Side-chain replacements in a minibinder against a DUF2019 protein

A tryptophan on one of the target's helices was the landmark of this site, with a methionine, a phenylalanine and a leucine of the starting binder gathered around it. The target was a DUF2019 domain-containing protein from Micrococcaceae, and the binder was a helical miniprotein of 77 residues. Every structure and every effect on binding described here was predicted by computation, not measured.

Target sequence: MNPDDLRMWTNAYVVELEATDSIPLASDTRARRWNKHVHRMQRAQLELRKSPAGRAAITAMIAHPVPTVAQWSAAHSLFWAESEARTYLTALASSGGVGALEAKMVLREFDVGRLQMDSEPKHL

Starting binder, the first working design: MDKLEEFVEKLKEEIKEKVKEGNEEEVEKALEEKKEEIKEFEKGSWMPGFMIGIEDLEEAFQYFLKNLAKYILEKIK

Computed backbone of the complex, before any changes:
């Protein structure tokens, strides 16, 4: 992957995940807006995961200060950086805070072979 | 004190008749009636469905409720 494409897809990955946090909880259009951002992020993830540099860029996002970015990137990184992803998700699962149950669910689905993070977005 | 466990205990008490029945589907239905309270606890950070390959927020929320029902029932064994 050339450096311009790497920067573009990495930026899209982060920006779209951050945008899901900006949707008001009470918005009548929340589901539609969330789905749109997630589908755009998924496109970026599919491009990034094609190369070692793109996979490493996602894994580096586990340290991102925005929790949504860290959580999603940890889930994606299970497939190429399992030890780092597991460390993050296990700590989150044990924290007893927001996201703990989700981290337990992600780890369980991965451990039983049901976790799939490589699907094409169905529509935009 | 674990905030997730405190929240789960609160939900168990609010729906205790369904929890006593032990039926996962009935617990899930009862949790749907509490969906606004559950969404408020999560404060809009709801990503569970996509982390498991579901790219639709409402479908992801239903998957989360199903697993929350399982979690609640496992806690009463």
């Amino acid at each position: 992957m050339n450096p311009d494409d790497l920067r573009m897809w990495t930026n899209a990955y982060v920006v779209e995940l951050e945008a899901t946090d900006s949707i008001p909880l009470a918005s009548d259009t929340r589901a539609r807006r969330w789905n749109k951002h997630v589908h755009r992020m998924q496109r970026a993830q599919l491009e990034l995961r094609k190369s070692p540099a793109g996979r490493a860029a996602i894994t580096a996002m586990i340290a991102h200060p925005v929790p949504t970015v860290a959580q999603w990137s940890a889930a994606h990184s299970l497939f190429w950086a399992e030890s780092e992803a597991r460390t993050y998700l296990t700590a989150l699962a044990s924290s007893g805070g927001v996201g703990a149950l989700e981290a337990k669910m992600v780890l369980r689905e991965f451990d039983v072979g049901r976790l799939q993070m490589d699907s094409e977005p169905k529509h935009l | 004190m674990d905030k997730l466990e405190e929240f789960v205990e609160k939900l168990k008490e609010e729906i205790k008749e369904k929890v006593k029945e032990g039926n996962e589907e009935e617990v899930e239905k009862a949790l749907e009636e509490k969906k606004e309270e559950i969404k408020e606890f999560e404060k809009g950070s709801w990503m569970p469905g996509f982390m498991i390959g579901i790219e639709d927020l409402e479908e992801a929320f239903q998957y989360f409720l199903k697993n929350l029902a399982k979690y609640i029932l496992e806690k009463i064994k």

The binder's third helix lay against target Trp34, Val38 and Trp72, while its fourth covered target Leu101 and Met105 and reached Arg108 and Glu109.

The first mutant changed binder methionine 51 to glutamine and tyrosine 63 to glutamate, and it underperformed in silico. Met51 had rested against target Trp72, Ala75 and Val106, and Tyr63 had covered target Met105 while hydrogen-bonding to Arg108 and Glu109. The mutant could not be placed reliably, so its contacts were unknown. Lost hydrophobic surface and a new carboxylate near target Glu109 were both plausible costs.

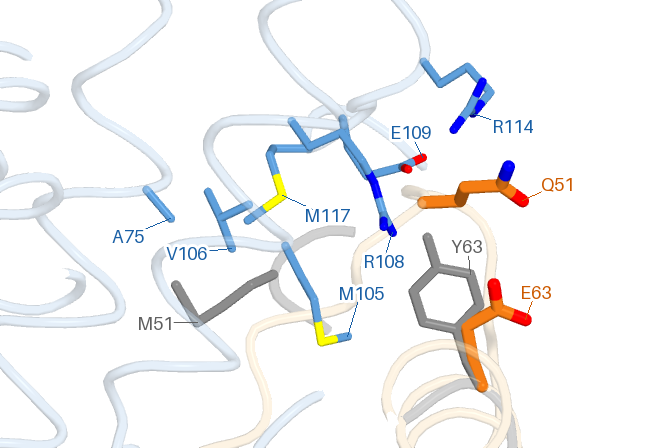
Methionine 51 to glutamine and tyrosine 63 to glutamate, superposed on the earlier pose, with old side chains gray, new ones orange and target residues, including Ala75, Met105 and Glu109, blue. In every panel, a dashed line is a polar contact in that particular model; the description keeps to bonds found in a majority of the models.

Changing phenylalanine 41 to histidine, in the binder's second helix, was predicted to diminish binding. The phenylalanine had only grazed target Val98, and the more polar histidine found no lasting partner. The binder shifted, gaining a salt bridge from its Glu74 to target Arg108 but losing the backbone hydrogen bonds from its Lys3 and Leu4 to target Gly96.

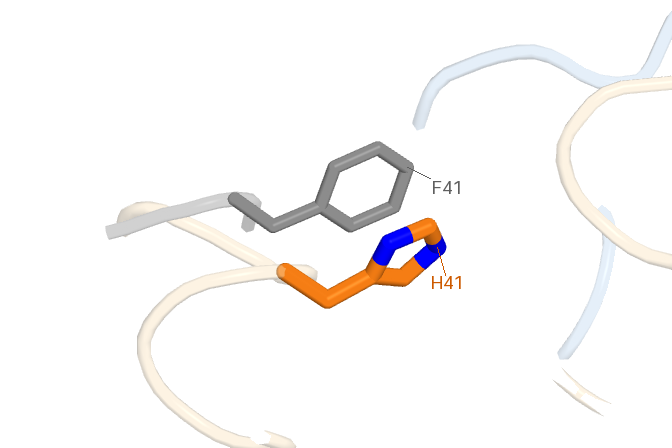
Phenylalanine 41 to histidine, with no target residue near enough to draw.

With proline 48 to valine and asparagine 67 to glutamate, the modelled interface improved. Val48, in the third helix, kept the proline's contacts with target Glu102 and Met105, and may have suited the helix by restoring a backbone amide hydrogen. Glu67, in the fourth, stayed on target Met105 and turned a hydrogen bond to Arg108 into a salt bridge. The binder also moved, giving up its hydrogen bonds to target Gly96 and pairing its Glu42 with target Arg30. Both replacements entered the working design, their separate contributions unresolved.

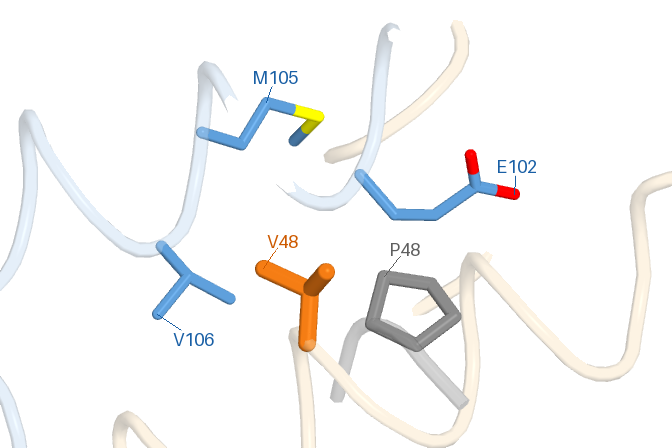
Proline 48 to valine, beside target Glu102, Met105 and Val106.

The next mutant combined glutamate 42 to phenylalanine, lysine 43 to alanine and phenylalanine 50 to tryptophan, and it outperformed the working design in silico. The loop replacements gave up Glu42's salt bridge to target Arg30, along with Lys43's contact with target Trp34 and its hydrogen bonds to the backbone of Thr20 and Ile23. Phe42 merely brushed target Glu102, and Ala43 held no contact. In the third helix, Trp50 kept target Val38, His39, Gln42 and Trp72 as neighbours and added Trp34. A larger ring spanning the target's tryptophans was an attractive explanation, but it was not tested alone. All three replacements were carried forward.

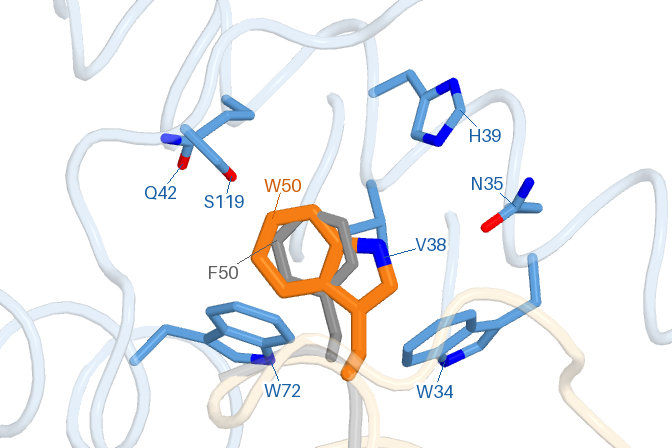
Phenylalanine 50 to tryptophan, among target Trp34, Val38, His39, Gln42 and Trp72.

The modelled interface deteriorated on changing glutamate 40 to isoleucine and glutamate 67 to proline. Position 40, in the second helix, lost its contact with target Leu25. Pro67 still touched target Met105 but could not pair with Arg108, and a proline probably strained the fourth helix. The pose changed, taking binder Trp46 off target Arg30 and Ala31.

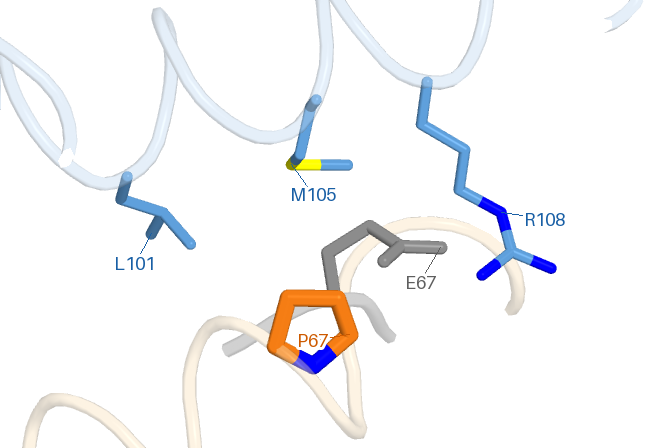
Glutamate 67 to proline, near target Leu101, Met105 and Arg108.

Aspartate 2 to leucine, together with lysine 39 to glutamate, left predicted binding essentially unchanged. At the binder's amino terminus, contact with target Gly96 gave way to a light touch on Val98, while position 39 in the second helix lost a marginal contact with target Arg30. Both positions appeared peripheral, and neither replacement was kept.

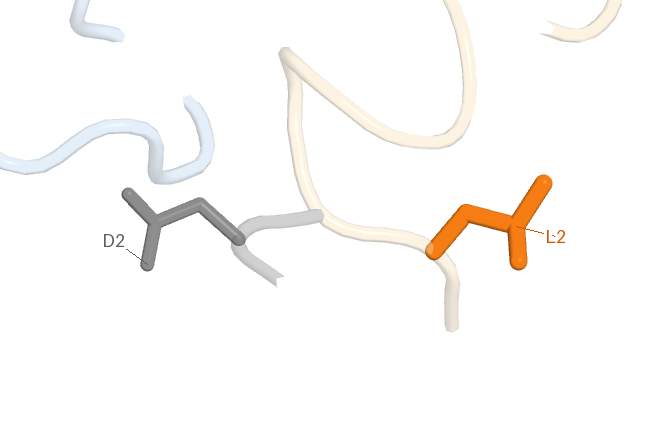
Aspartate 2 to leucine, with the old binder superposed on the new pose and no target residue within drawing range.

A mutant carrying phenylalanine 42 to tyrosine and leucine 57 to aspartate underperformed badly in silico. Tyr42 lost only a faint contact with target Glu102. Leu57, in the fourth helix, had been seated against target Ala31, Trp34 and Asn35, whereas the aspartate, in a shifted pose, paired with target Arg114 and lay near the like charge of Glu109. The disturbance at position 57 looked the greater, though this pair could not establish the cause.

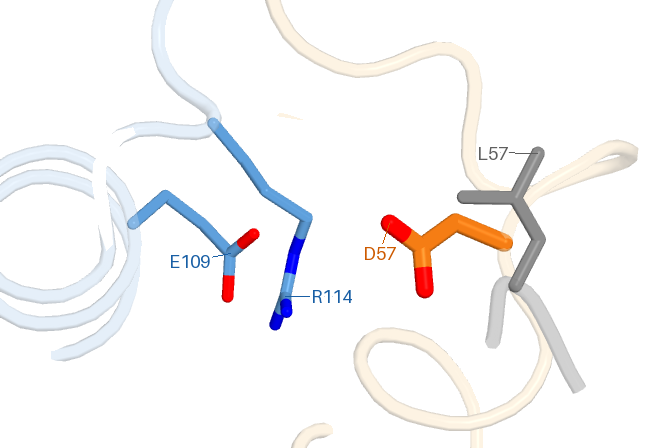
Leucine 57 to aspartate, with target Glu109 and Arg114 and the old binder superposed on the new pose.

Binding was predicted to diminish with lysine 3 to glutamate and isoleucine 52 to leucine. In the first helix, either residue at position 3 just skimmed target Gly96 and Val98. In the third, Leu52 still lay against target Glu109 and Arg114 but lacked the isoleucine's backbone hydrogen bond to target Gln116. The different branching may have displaced the main chain, and new backbone hydrogen bonds from binder Met47 and Val48 to target Glu102 evidently did not compensate.

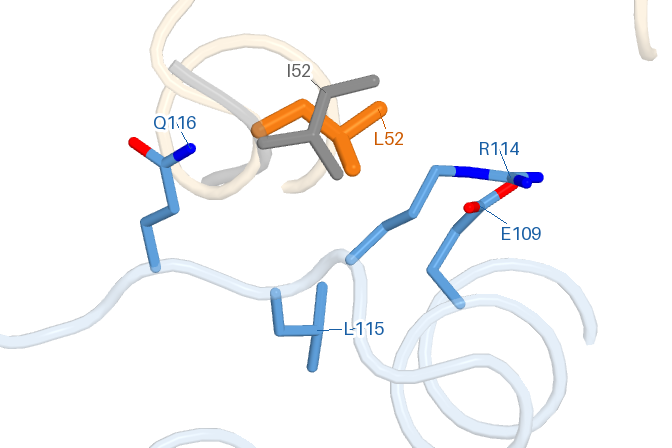
Isoleucine 52 to leucine, beside target Glu109, Arg114, Leu115 and Gln116.

When leucine 57 to aspartate was made alone, the modelled interface deteriorated sharply. Again the binder shifted, the aspartate paired with target Arg114 near Glu109, and binder Trp46 left target Arg30 and Ala31. This replacement was therefore enough for a large loss without Tyr42. The likely reason was the cost of stripping water from a carboxylate against target Ala31 and Trp34.

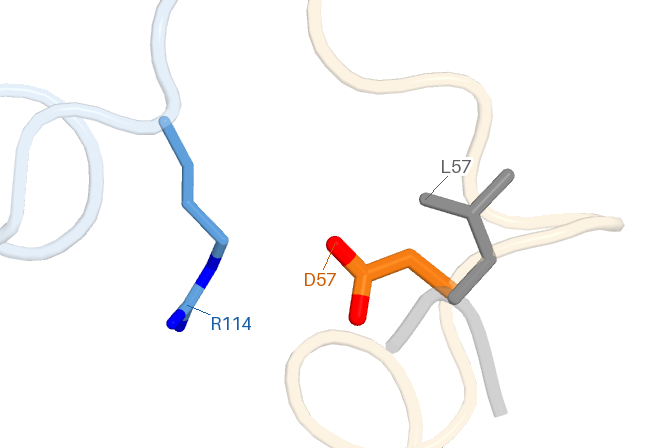
Leucine 57 to aspartate, with target Arg114 and the old binder superposed on the new pose.

Returning glutamate 67 to asparagine was predicted to boost binding, and this mutant became the working design. Contact with target Met105 persisted, the salt bridge to Arg108 became a hydrogen bond again, and binder Tyr71 gained contact with target Lys104. Surface salt bridges often repay little of their desolvation cost, which may be why a neutral amide did better. The result also hinted that Val48 had driven the earlier paired gain, although the background had since changed.

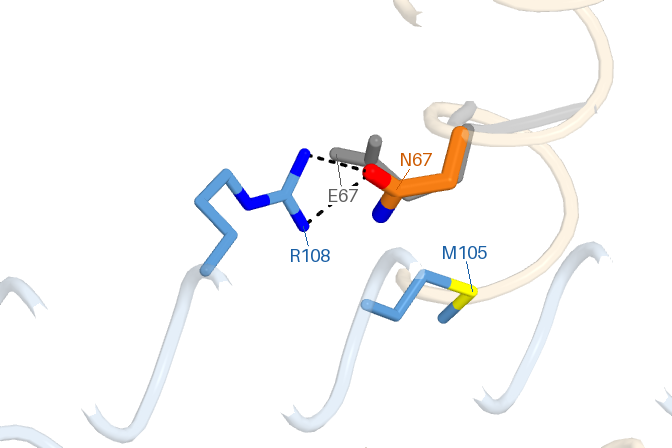
Glutamate 67 to asparagine, beside target Met105 and Arg108.

Leucine 57 to glutamate underperformed the new working design in silico. The leucine had touched target Ala31 and Trp34, and the glutamate held only Ala31. Its extra methylene perhaps made the charge easier to accommodate than aspartate's, but neither acid matched leucine against the indole ring.

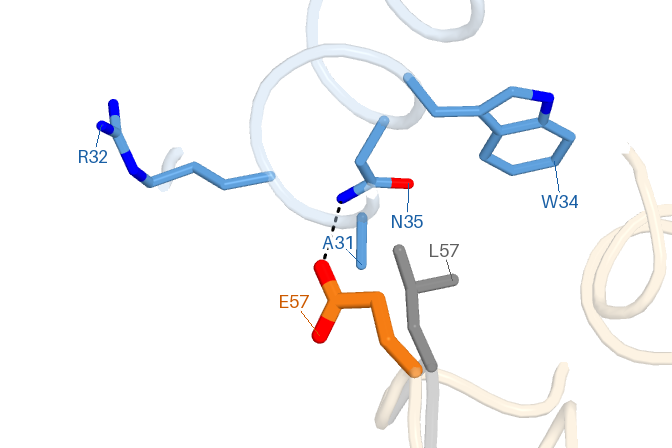
Leucine 57 to glutamate, near target Ala31, Arg32, Trp34 and Asn35.

Two replacements in the binder's second helix, alanine 30 to isoleucine and phenylalanine 41 to histidine, made the modelled interface deteriorate. Position 30 had no persistent contact with the target in either form. Phe41 by now sat against target Val98, a contact that histidine lost, and binder Leu4 lost its backbone hydrogen bond to target Gly96. Since both His41 mutants loosened the amino terminus, the phenyl ring may have helped brace this edge, though an effect of Ile30 on the fold remained possible.

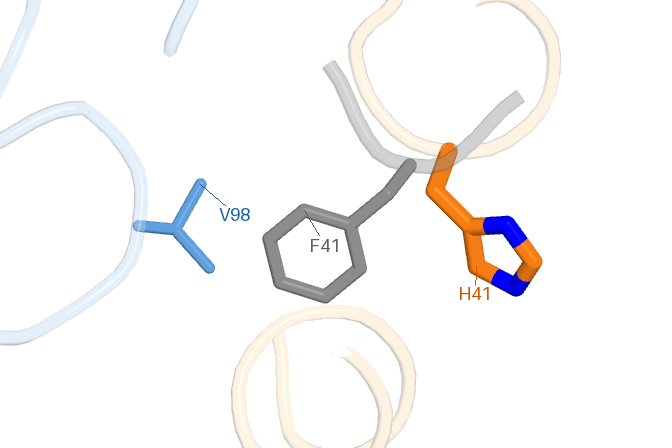
Phenylalanine 41 to histidine, with target Val98.

Enlarging tyrosine 71 to tryptophan, in the fourth helix, was predicted to diminish binding. The tyrosine had lain across target Leu101 and Lys104, while the tryptophan kept only Leu101. Binder Glu74 picked up a salt bridge to that lysine, but binder Asp2 and Leu4 lost interactions with target Gly96. The bulkier ring seemed a poorer fit beside this target loop.

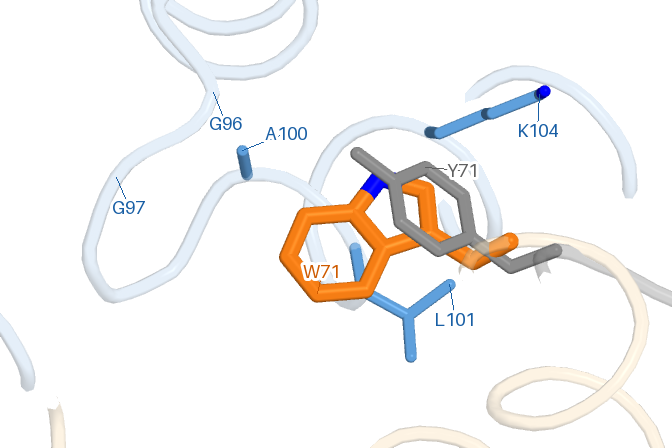
Tyrosine 71 to tryptophan, near target Gly96, Ala100, Leu101 and Lys104.

With glycine 44 to alanine, in the loop before the third helix, the modelled interface deteriorated severely. A glancing contact with target Glu102 disappeared, as did that of binder Tyr71 with target Lys104, but these hardly explained so large an effect. The loop may have needed a backbone conformation readily open only to glycine.

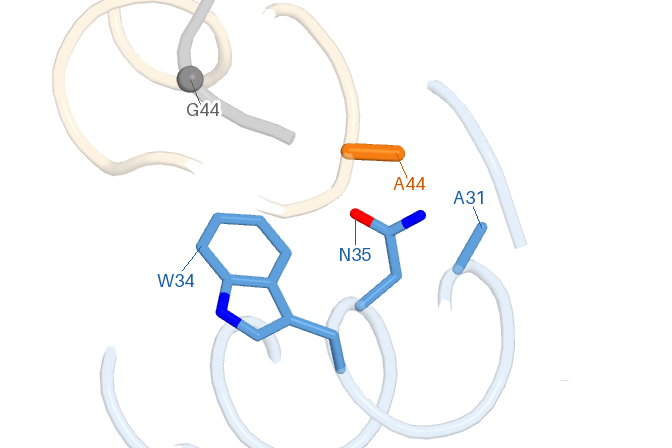
Glycine 44 to alanine, with target Ala31, Trp34 and Asn35 and the old binder superposed on the new pose.

Glutamate 40 to aspartate, paired with phenylalanine 42 to asparagine, underperformed in silico. The shorter acid scarcely reached target Leu25, on which the glutamate had rested, while Asn42 touched target Glu102 as lightly as the phenylalanine had. Binder Phe64 also came away from Glu102, and the hold on target Gly96 loosened. Both replacements removed nonpolar surface, so either could have been responsible.

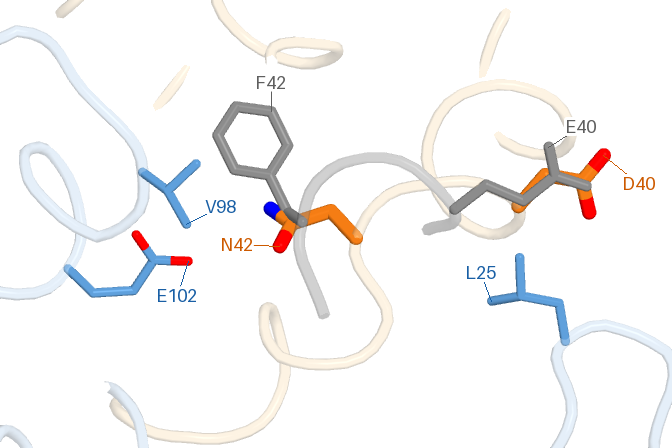
Phenylalanine 42 to asparagine and glutamate 40 to aspartate, with target Leu25, Val98 and Glu102.

Changing methionine 51 to phenylalanine and tyrosine 71 to tryptophan was predicted to diminish binding greatly. Met51 had nestled among target Trp72, Ala75 and Met117, its backbone bonded to that of Gln116, and Tyr71 had covered target Leu101 and Lys104. No trustworthy placement emerged for the mutant. Because Trp71 alone had cost less, a rigid ring in place of the flexible methionine probably added to the damage.

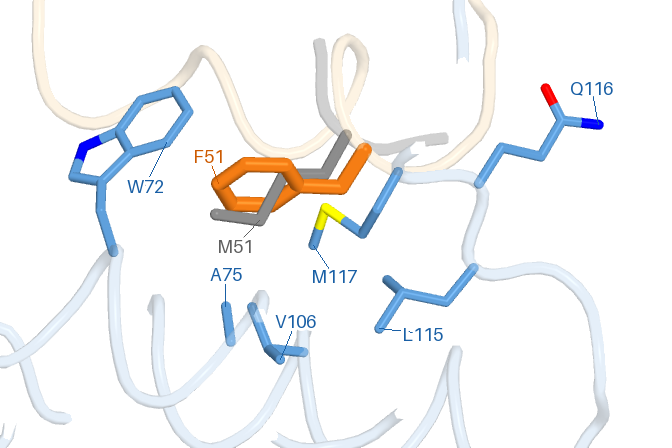
Methionine 51 to phenylalanine, with target Trp72, Ala75, Val106, Gln116 and Met117.

The best design overall was the one obtained by restoring Asn67. It differed from the start by Phe42, Ala43, Val48 and Trp50, far outperformed it in silico, and had a confidently modelled interface.

Final binder sequence: MDKLEEFVEKLKEEIKEKVKEGNEEEVEKALEEKKEEIKEFFAGSWMVGWMIGIEDLEEAFQYFLKNLAKYILEKIK

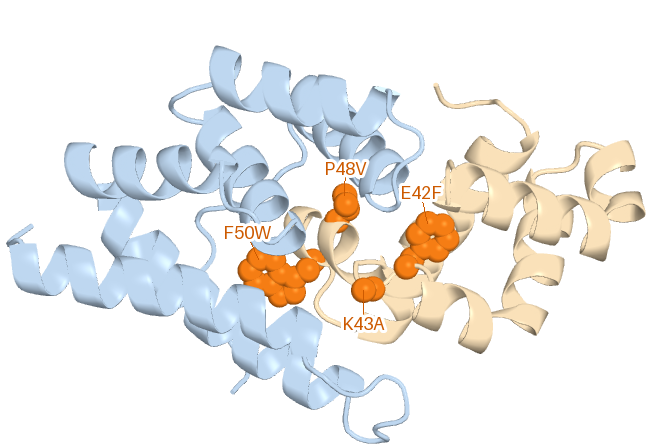
The whole final complex, with the target pale blue, the binder pale orange and side chains that differ from the start as orange spheres.

The predictions favored a binder that met this target mainly with well-fitted hydrophobic side chains. Around target Trp34 and Trp72, that meant leucine at binder position 57, a flexible methionine at 51 and tryptophans at 46 and 50, with Ile52 alongside making a backbone hydrogen bond to target Gln116. Along the target helix bearing Leu101 and Met105, it meant binder Val48, Tyr63, Phe64 and Tyr71, with a neutral asparagine at 67 facing target Arg108. At the edges, the predictions favored keeping binder Glu40, Phe41 and especially Gly44. Single replacements supported the choices at 41, 44, 57, 67 and 71, while the rest depended on combined replacements or contacts alone. The changes to avoid were an acid at 57, alanine at 44, histidine at 41 and tryptophan at 71 and, less certainly, a polar or aromatic residue at 51 or proline at 67. A new salt bridge was, by itself, no sign of better predicted binding.